# Side-chain chemistry at a nanobody interface with a EutP/PduV GTP-binding protein

A surface that mixes exposed hydrocarbon with charged groups poses an awkward problem, because a binder must cover the former without stranding the latter away from water. Such a site was examined on a EutP/PduV family GTP-binding protein from Streptococcus. Every structure, and every gain or loss described here, was a computational estimate rather than a measurement.

Target sequence: MKKRILVVGPGDSGKREVIQFLEGRREIKLIESIVYGSRTIYVPDSYLRSPGMKKHIIATQQNAYCIVMLLPSDRNYRVYSPNFAQVFRIPSLGVIVHHSEQLENNTTDCLLELRETGVNELIELDLEDYDTYVALLEKIKNLKEGNQ

Starting nanobody: EVQLVESGGGLVQPGGSLRLSCAASGVTLSNYMLGWFRQAPGKGREFVATHISINLFRRTNYADSVKGRFTISRDNAGNSVYLQMNSLRAEDTAVYYCLFMGFSSTDPEQNGDYWGQGTQVTVSS

Backbone model:
Amino acid sequence: MKKRILVVGPGDSGKREVIQFLEGRREIKLIESIVYGSRTIYVPDSYLRSPGMKKHIIATQQNAYCIVMLLPSDRNYRVYSPNFAQVFRIPSLGVIVHHSEQLENNTTDCLLELRETGVNELIELDLEDYDTYVALLEKIKNLKEGNQ
Amino acid sequence: EVQLVESGGGLVQPGGSLRLSCAASGVTLSNYMLGWFRQAPGKGREFVATHISINLFRRTNYADSVKGRFTISRDNAGNSVYLQMNSLRAEDTAVYYCLFMGFSSTDPEQNGDYWGQGTQVTVSS
């Protein structure tokens, strides 16, 4: 069984950009269901908004070696409940996602929200800065190797 | 064990200045947040200013109520943080707490939420 990177996040959280980077291709088809790529598992944001649908995210971890939880820094609502990351048996990476030029907003609030979920590690990602995508990939690699 | 020691509080007149210090011991300079929160009587604890160091990002964040008046800084060793408070107002009266949160992949003992004991700041004519 090939293990993948489980990618979750609300609408406009940079899920498409992250999946495009991790898959190494520009063309990806994202629909309102779970989509298995070569390296990633995409989860629609509607699964986060419904308690009944969150169990499907949890079940999907059987096919993943880590979960990447995206949180946009310009959000105006709480995305993840406390302890959300703690229900997974795989390593979790929280990612604060910035549209460039807005890095001063809500970074502390995002950090506190992700911390309350129990993520194993945290990083920031600027959607317009390629070096931050490289740093994301290096963190994912470290989580995979540490999970042996 | 991570320990935080705050100092520098006191009584000051409106328009005055104070400098708070937070010395953190038992920390490793890795991914972290270190900063200041405050609690006024009868109110909840409020974010004031933070220094965040996570991978490629180094950030200073301020609550809107203190922007332009307060400045967070840290020493070159990275284990101490300071809050320079200028143009103090009566509404700045609170107990100020230092917080350290670590995000280390190599030392899980760094990953707790560590609070100082608090230092009182009173702004009164």
């Amino acid at each position: 069984m090939k293990k993948r990177i489980l990618v979750v996040g609300p609408g406009d959280s940079g899920k498409r950009e992250v999946i495009q980077f991790l898959e190494g291709r520009r063309e990806i088809k994202l629909i309102e269901s779970i989509v298995y790529g070569s390296r990633t598992i995409y989860v629609p944001d509607s699964y986060l908004r419904s308690p009944g649908m969150k169990k499907h995210i949890i079940a999907t971890q059987q096919n993943a070696y880590c979960i990447v939880m995206l949180l946009p820094s310009d959000r105006n609502y709480r995305v993840y409940s406390p302890n959300f990351a703690q229900v997974f048996r795989i390593p979790s990476l929280g990612v604060i996602v910035h549209h460039s030029e807005q890095l001063e907003n809500n970074t502390t609030d995002c950090l506190l929200e992700l911390r309350e979920t129990g993520v194993n590690e945290l990083i920031e990602l600027d959607l317009e800065d390629y070096d931050t995508y490289v740093a994301l990939l290096e963190k994912i690699k470290n989580l995979k190797e540490g999970n042996q | 064990e991570v320990q935080l020691v705050e100092s520098g509080g006191g009584l000051v007149q409106p328009g005055g200045s104070l400098r708070l210090s937070c010395a953190a011991s038992g920390v490793t300079l890795s991914n972290y947040m270190l900063g200041w929160f405050r609690q006024a009587p009868g109110k909840g604890r409020e974010f004031v200013a933070t220094h965040i160091s996570i991978n490629l990002f180094r950030r200073t964040n301020y609550a809107d109520s203190v922007k332009g008046r307060f400045t967070i800084s840290r020493d070159n060793a990275g284990n101490s943080v300071y809050l320079q408070m200028n143009s103090l107002r009566a509404e700045d009266t609170a107990v100020y707490y230092c917080l350290f949160m670590g995000f280390s992949s190599t030392d899980p003992e760094q990953n707790g939420d560590y609070w100082g004991q608090g230092t009182q700041v009173t702004v009164s004519s």

The site comprised a target helix bearing Thr108, Leu111, Leu112 and Arg115, a strand from Glu121 to Glu124, and another helix bearing Thr132, Ala135 and Lys139. Residues were numbered sequentially along each chain, without an antibody scheme. Each candidate altered the nanobody and was compared with the best design to that point, termed the parent sequence.

## CDR2 and CDR3 against the helix and strand

The first candidate was Thr50His + Ser105Leu. In CDR2, Thr50 had hydrogen-bonded to target Thr108, while Ser105 in CDR3 had rested against target Glu121. Predicted binding suffered severely, and no reliable complex emerged. Both substitutes were bulkier and may have crowded these polar contacts.

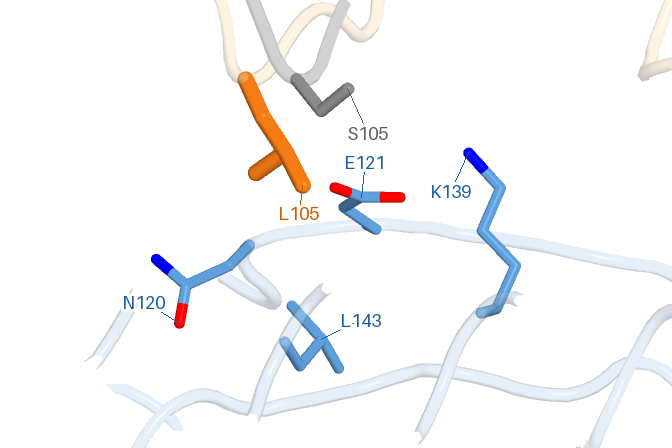
Ser105Leu laid onto the parent pose near target Asn120 and Glu121, with the old side chain gray, the new one orange and target residues blue. In every panel, a dashed line is a polar contact in that particular model; the text counts only contacts that most of the models share.

Ser105Leu + Gly112Arg paired the same change beside target Glu121 with one at a CDR3 glycine whose backbone had bonded to target Arg115. The pair greatly hurt modelled binding and left the pose uncertain. Leucine, common to both candidates so far, was plausibly a poor neighbour for a carboxylate.

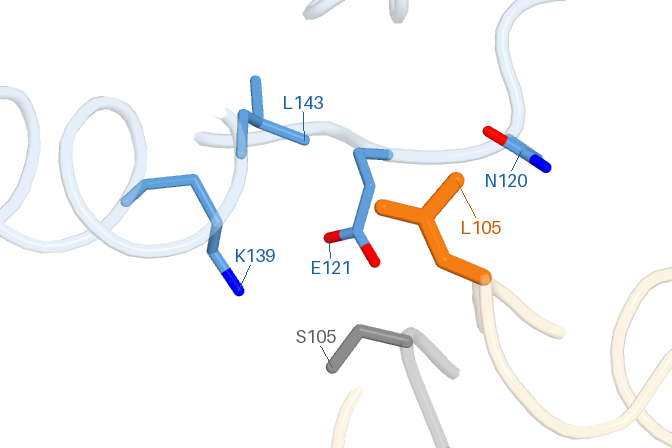
Ser105Leu with target Asn120, Glu121, Lys139 and Leu143.

Ile54Leu + Asn55Ser altered CDR2, where Ile54 had lain against target Leu122 and Ile123, and Asn55 against Ile123. This variant was predicted to be a stronger binder and became the parent sequence. Leu54 now touched target Leu122 and Glu124, and Ser55 retained Ile123. Leucine branches farther from the backbone than isoleucine, which may have suited the strand, although the serine could equally have contributed.

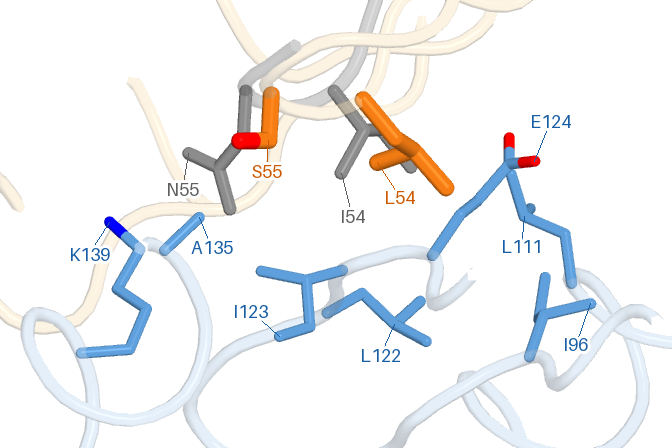
Ile54Leu + Asn55Ser beside target Leu122, Ile123 and Glu124.

Asn31Ser + Leu34Ile + Leu54Ile + Ser55Thr revisited those strand contacts and added changes in CDR1. There, Asn31 had grazed target Glu121, Leu122 and Lys139, and Leu34 had made no persistent contact. Following these changes, computed binding was far weaker, with no dependable pose. Adjacent β-branched residues at 54 and 55 may have constrained CDR2.

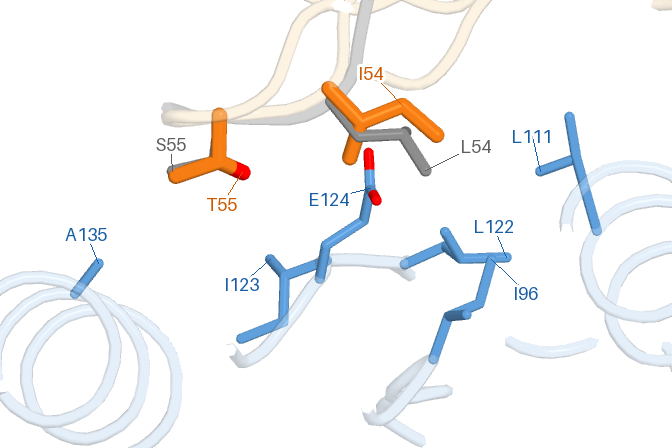
Leu54Ile + Ser55Thr beside target Leu122, Ile123 and Glu124.

Thr50Arg + Ser105Val replaced the partner of target Thr108 and a serine that, in this parent, hydrogen-bonded to target Glu121 through both backbone and side chain. Predicted binding deteriorated sharply, and the nanobody could not be placed with confidence. Valine lacked the hydroxyl, and arginine was probably too long for the space at position 50.

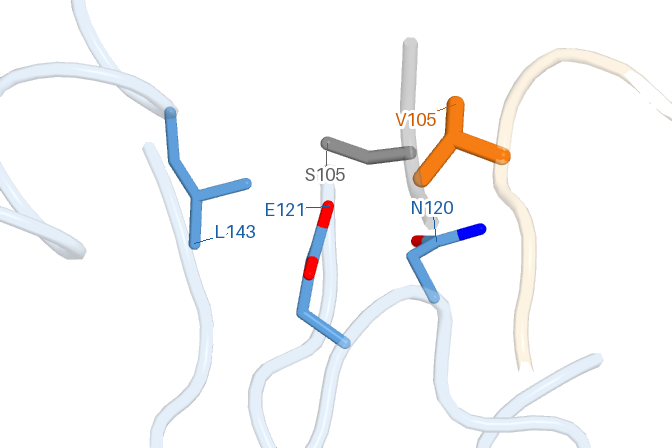
Ser105Val with target Asn120, Glu121 and Leu143.

## CDR3 and the polar contacts around the helix

Leu29Ser + Gly112Arg changed a CDR1 residue with no lasting target contact and the glycine bonded to target Arg115. The pair helped predicted binding and was carried forward. Ser29 remained off the interface, Arg112 preserved the backbone bond, and nanobody Asn111 switched from side chain to backbone in bonding to Arg115. Replacing glycine may have steadied the loop, though neither change was isolated. This result also cast further suspicion on Ser105Leu in the second candidate.

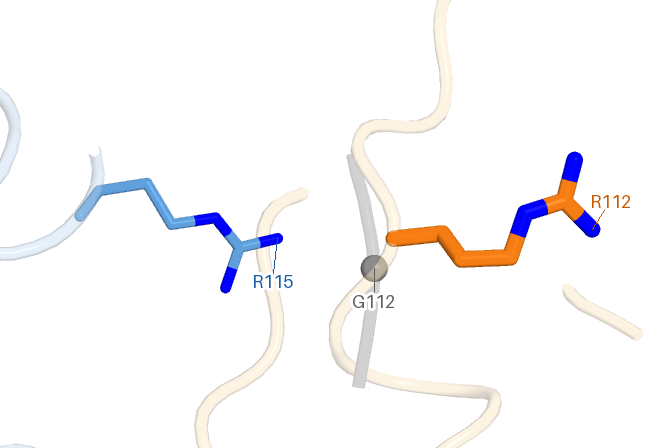
Gly112Arg beside target Arg115.

Ser104Asn + Ser105Pro replaced a serine that had brushed target Asn120 and Glu121, along with its neighbour bonded to Glu121. The variant was a much weaker binder than the parent sequence in the model. Asn104 made no stable contact, Pro105 touched Glu121 without hydrogen bonding, and CDR2 lost contacts with target Ile123 and Ala135 while gaining one with Thr107. Proline has neither a backbone NH nor a hydroxyl, which probably mattered here.

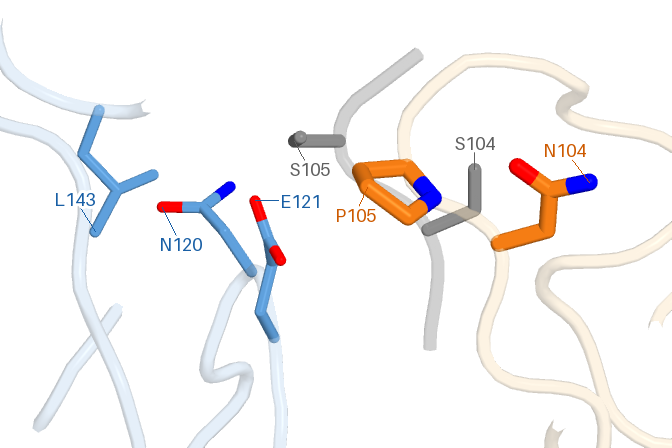
Ser104Asn + Ser105Pro near target Asn120 and Glu121.

Next came Asn31Ser + Arg59Asn + Gly102Tyr + Gln110Arg. Arg59 in CDR2 had formed a salt bridge with target Glu124 and a hydrogen bond to His98, while the Gly102 backbone had bonded to target Arg115. Asn31 and Gln110 had been marginal contacts. Following these changes, expected binding fell steeply and no credible pose remained. Losing the positive charge at 59 was one plausible cause, and crowding at 102 another.

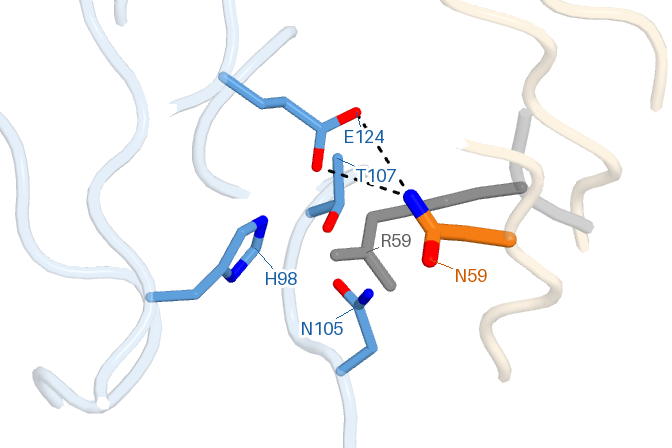
Arg59Asn with target His98, Thr107 and Glu124.

Leu54Val + Ser55Asn + Ser105Arg + Asn111Gly altered the CDR2 pair on the strand, the serine at target Glu121, and an asparagine bonded to target Arg115 and the Asn120 backbone. Modelled binding suffered heavily, without a settled pose. Arginine might have complemented Glu121, but any such benefit may have been outweighed by its bulk, the shorter valine or the missing asparagine amide.

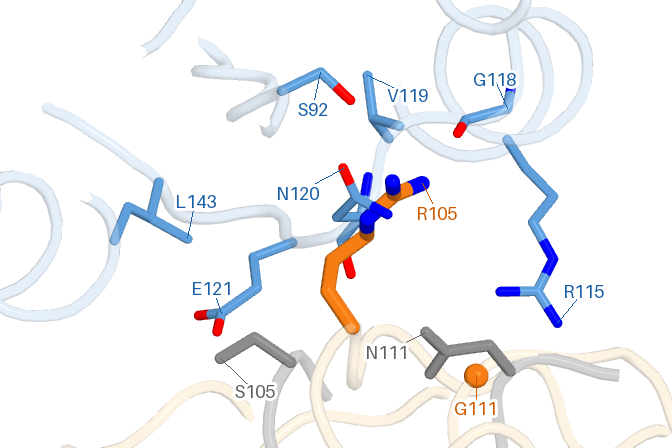
Ser105Arg + Asn111Gly laid onto the parent pose near target Arg115, Asn120 and Glu121.

Leu34Met + Thr50His combined a position without sustained target contact with the threonine bonded to target Thr108. The pair was very damaging to predicted binding, and the binding mode was unresolved. Histidine had now accompanied a large loss with Ser105 intact, suggesting that its ring fitted poorly, although Met34 could have disturbed the nanobody itself.

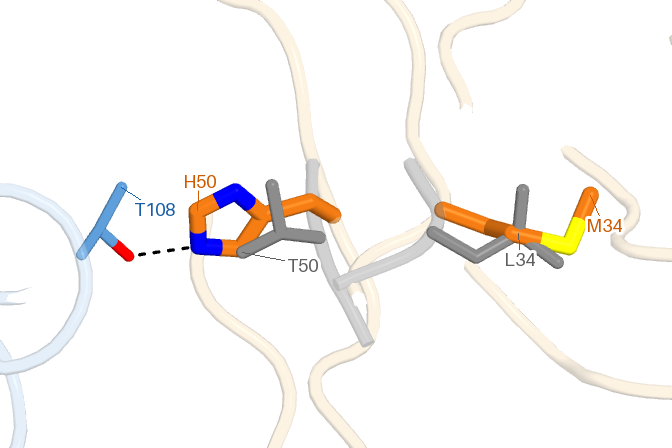
Leu34Met + Thr50His, shown with target Thr108.

## The flanks and hydrophobic centre of the site

In Thr50Ser + Ser55Asp + Leu56Val + Asp113Lys, the original residues had contacted, respectively, target Thr108, Ile123, the helix around Thr132, and Arg115, the last by a salt bridge. This variant was computed to bind far more weakly than the parent sequence and gave no trustworthy structure. Charge reversal opposite Arg115 was a likely contributor, though each of the other changes could have added to the loss.

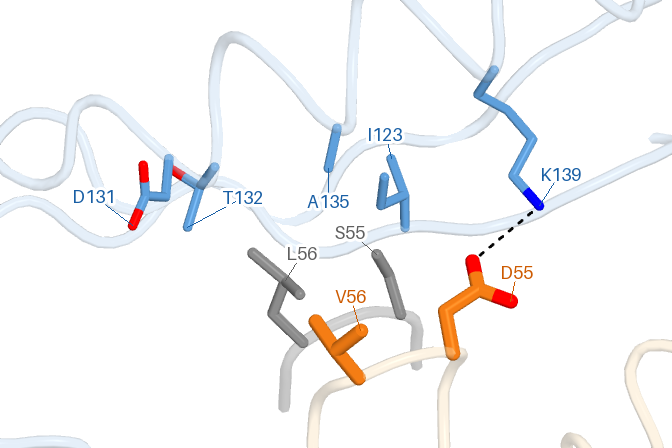
Ser55Asp + Leu56Val near target Ile123, Asp131, Thr132 and Ala135.

Gly102Val + Ser105Gly changed CDR3 residues that had bonded to target Arg115 and Glu121, respectively. Following this pair, the nanobody was predicted to bind more weakly. Val102 kept the backbone bond, but Gly105 only skimmed target Asn120 and Glu121, and contact with target Leu112 passed from nanobody Met101 to Met33. Since glycine added no bulk, the result suggested that position 105 needed its hydroxyl as well as small size, although valine may have shared responsibility.

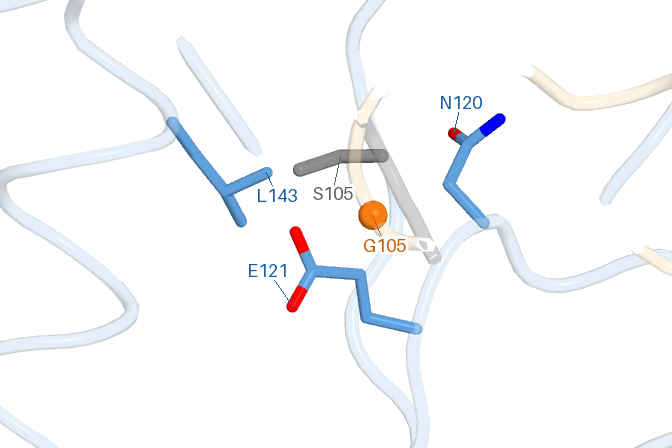
Ser105Gly with target Asn120, Glu121 and Leu143.

Met33Phe + Leu54Asp + Phe103Asp + Asp113Tyr reached the hydrophobic centre. Met33 had touched target Leu111, Leu54 had covered the strand, Phe103 had spanned target Leu111, Arg115, Val119, Glu121 and Leu122, and Asp113 had paired with Arg115. Predicted binding dropped drastically, and no convincing complex formed. Placing carboxylates against leucines and near glutamates was probably costly, as was removing the salt bridge.

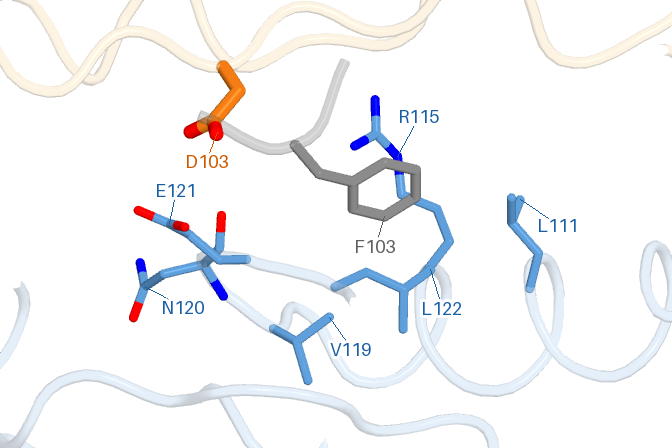
Phe103Asp laid onto the parent pose among target Leu111, Arg115, Val119 and Leu122.

Asn31Asp + Leu34Ile + Phe57Tyr + Met101Leu involved all three CDRs. Asn31 had lightly touched target Leu122, Ile123 and Lys139, and Leu34 had lacked a steady partner. Phe57 had lain on target Glu124 and Thr132, and Met101 on Leu112 and Arg115. The changes helped computed binding and were adopted into the parent sequence. Asp31 formed a salt bridge with Lys139, Ile34 stayed off the interface, Tyr57 kept the same partners, and Leu101 retained only Arg115. Framework Asn61 also gained a bond to the target Thr108 backbone. The new charge pair offered the simplest explanation, though it was not tested alone.

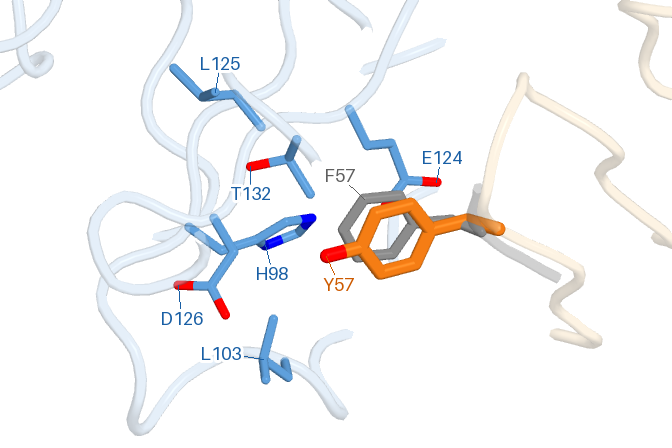
Phe57Tyr beside target Glu124, Asp126 and Thr132.

Leu54Ile + Ser55Asn + Tyr57Phe + Leu101Met restored starting residues at positions that touched the target strand, Thr132 and Arg115. The variant was predicted to be a much weaker binder than the parent sequence. Ile54 exchanged target Glu124 for Ile123, Asn55 and Phe57 kept their partners, Met101 regained Leu112, and nanobody Phe103 lost Glu121. These modest shifts did not explain so large a loss, but Asp31 was evidently insufficient to offset the reversions.

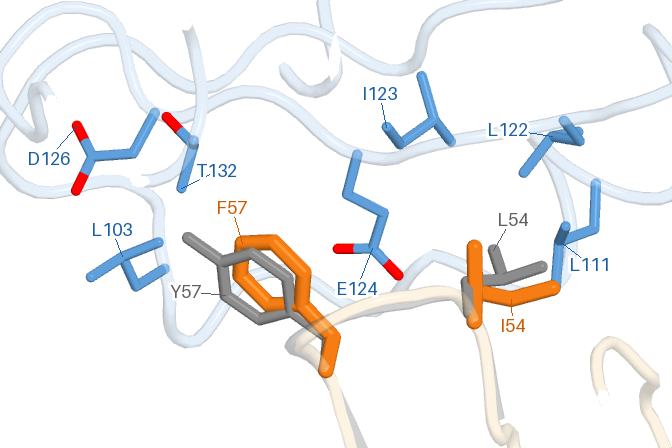
Leu54Ile + Tyr57Phe near target Leu122, Ile123, Glu124 and Thr132.

## What the predictions favored at this site

The best design carried Leu29Ser + Asn31Asp + Leu34Ile + Ile54Leu + Asn55Ser + Phe57Tyr + Met101Leu + Gly112Arg. It was predicted to bind far better than the starting nanobody, with a confidently modelled interface.

Final nanobody: EVQLVESGGGLVQPGGSLRLSCAASGVTSSDYMIGWFRQAPGKGREFVATHISLSLYRRTNYADSVKGRFTISRDNAGNSVYLQMNSLRAEDTAVYYCLFLGFSSTDPEQNRDYWGQGTQVTVSS

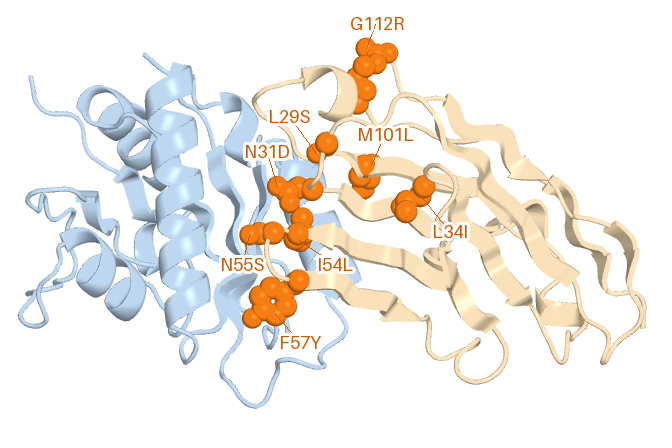
The final complex, with the target pale blue, the nanobody pale orange and side chains that differed from the start as orange spheres.

Because changes always came in groups, preferences at single positions remained inferences. The predictions favored nonpolar cover for target Leu111, Leu112 and Leu122, supplied by nanobody Met33, Phe37, Ile52, Leu54 and Phe103. In CDR2, they favored leucine at 54 with a small serine at 55, followed by leucine and an aromatic ring against target Thr132.

Around this centre, they favored complementary charges: nanobody Asp113 for target Arg115, Arg59 for Glu124, and Asp31 for Lys139. Backbone bonds from nanobody positions 102, 111 and 112 also held Arg115, and those at 102 and 112 survived changes of side chain. Small hydroxyl residues were preferred at 50 and 105, with threonine facing target Thr108 and serine facing Glu121, and every candidate that replaced either fared worse. The predictions therefore argued against adding bulk at those positions, placing charge on the hydrophobic centre, or removing the partners of target Arg115 and Glu124.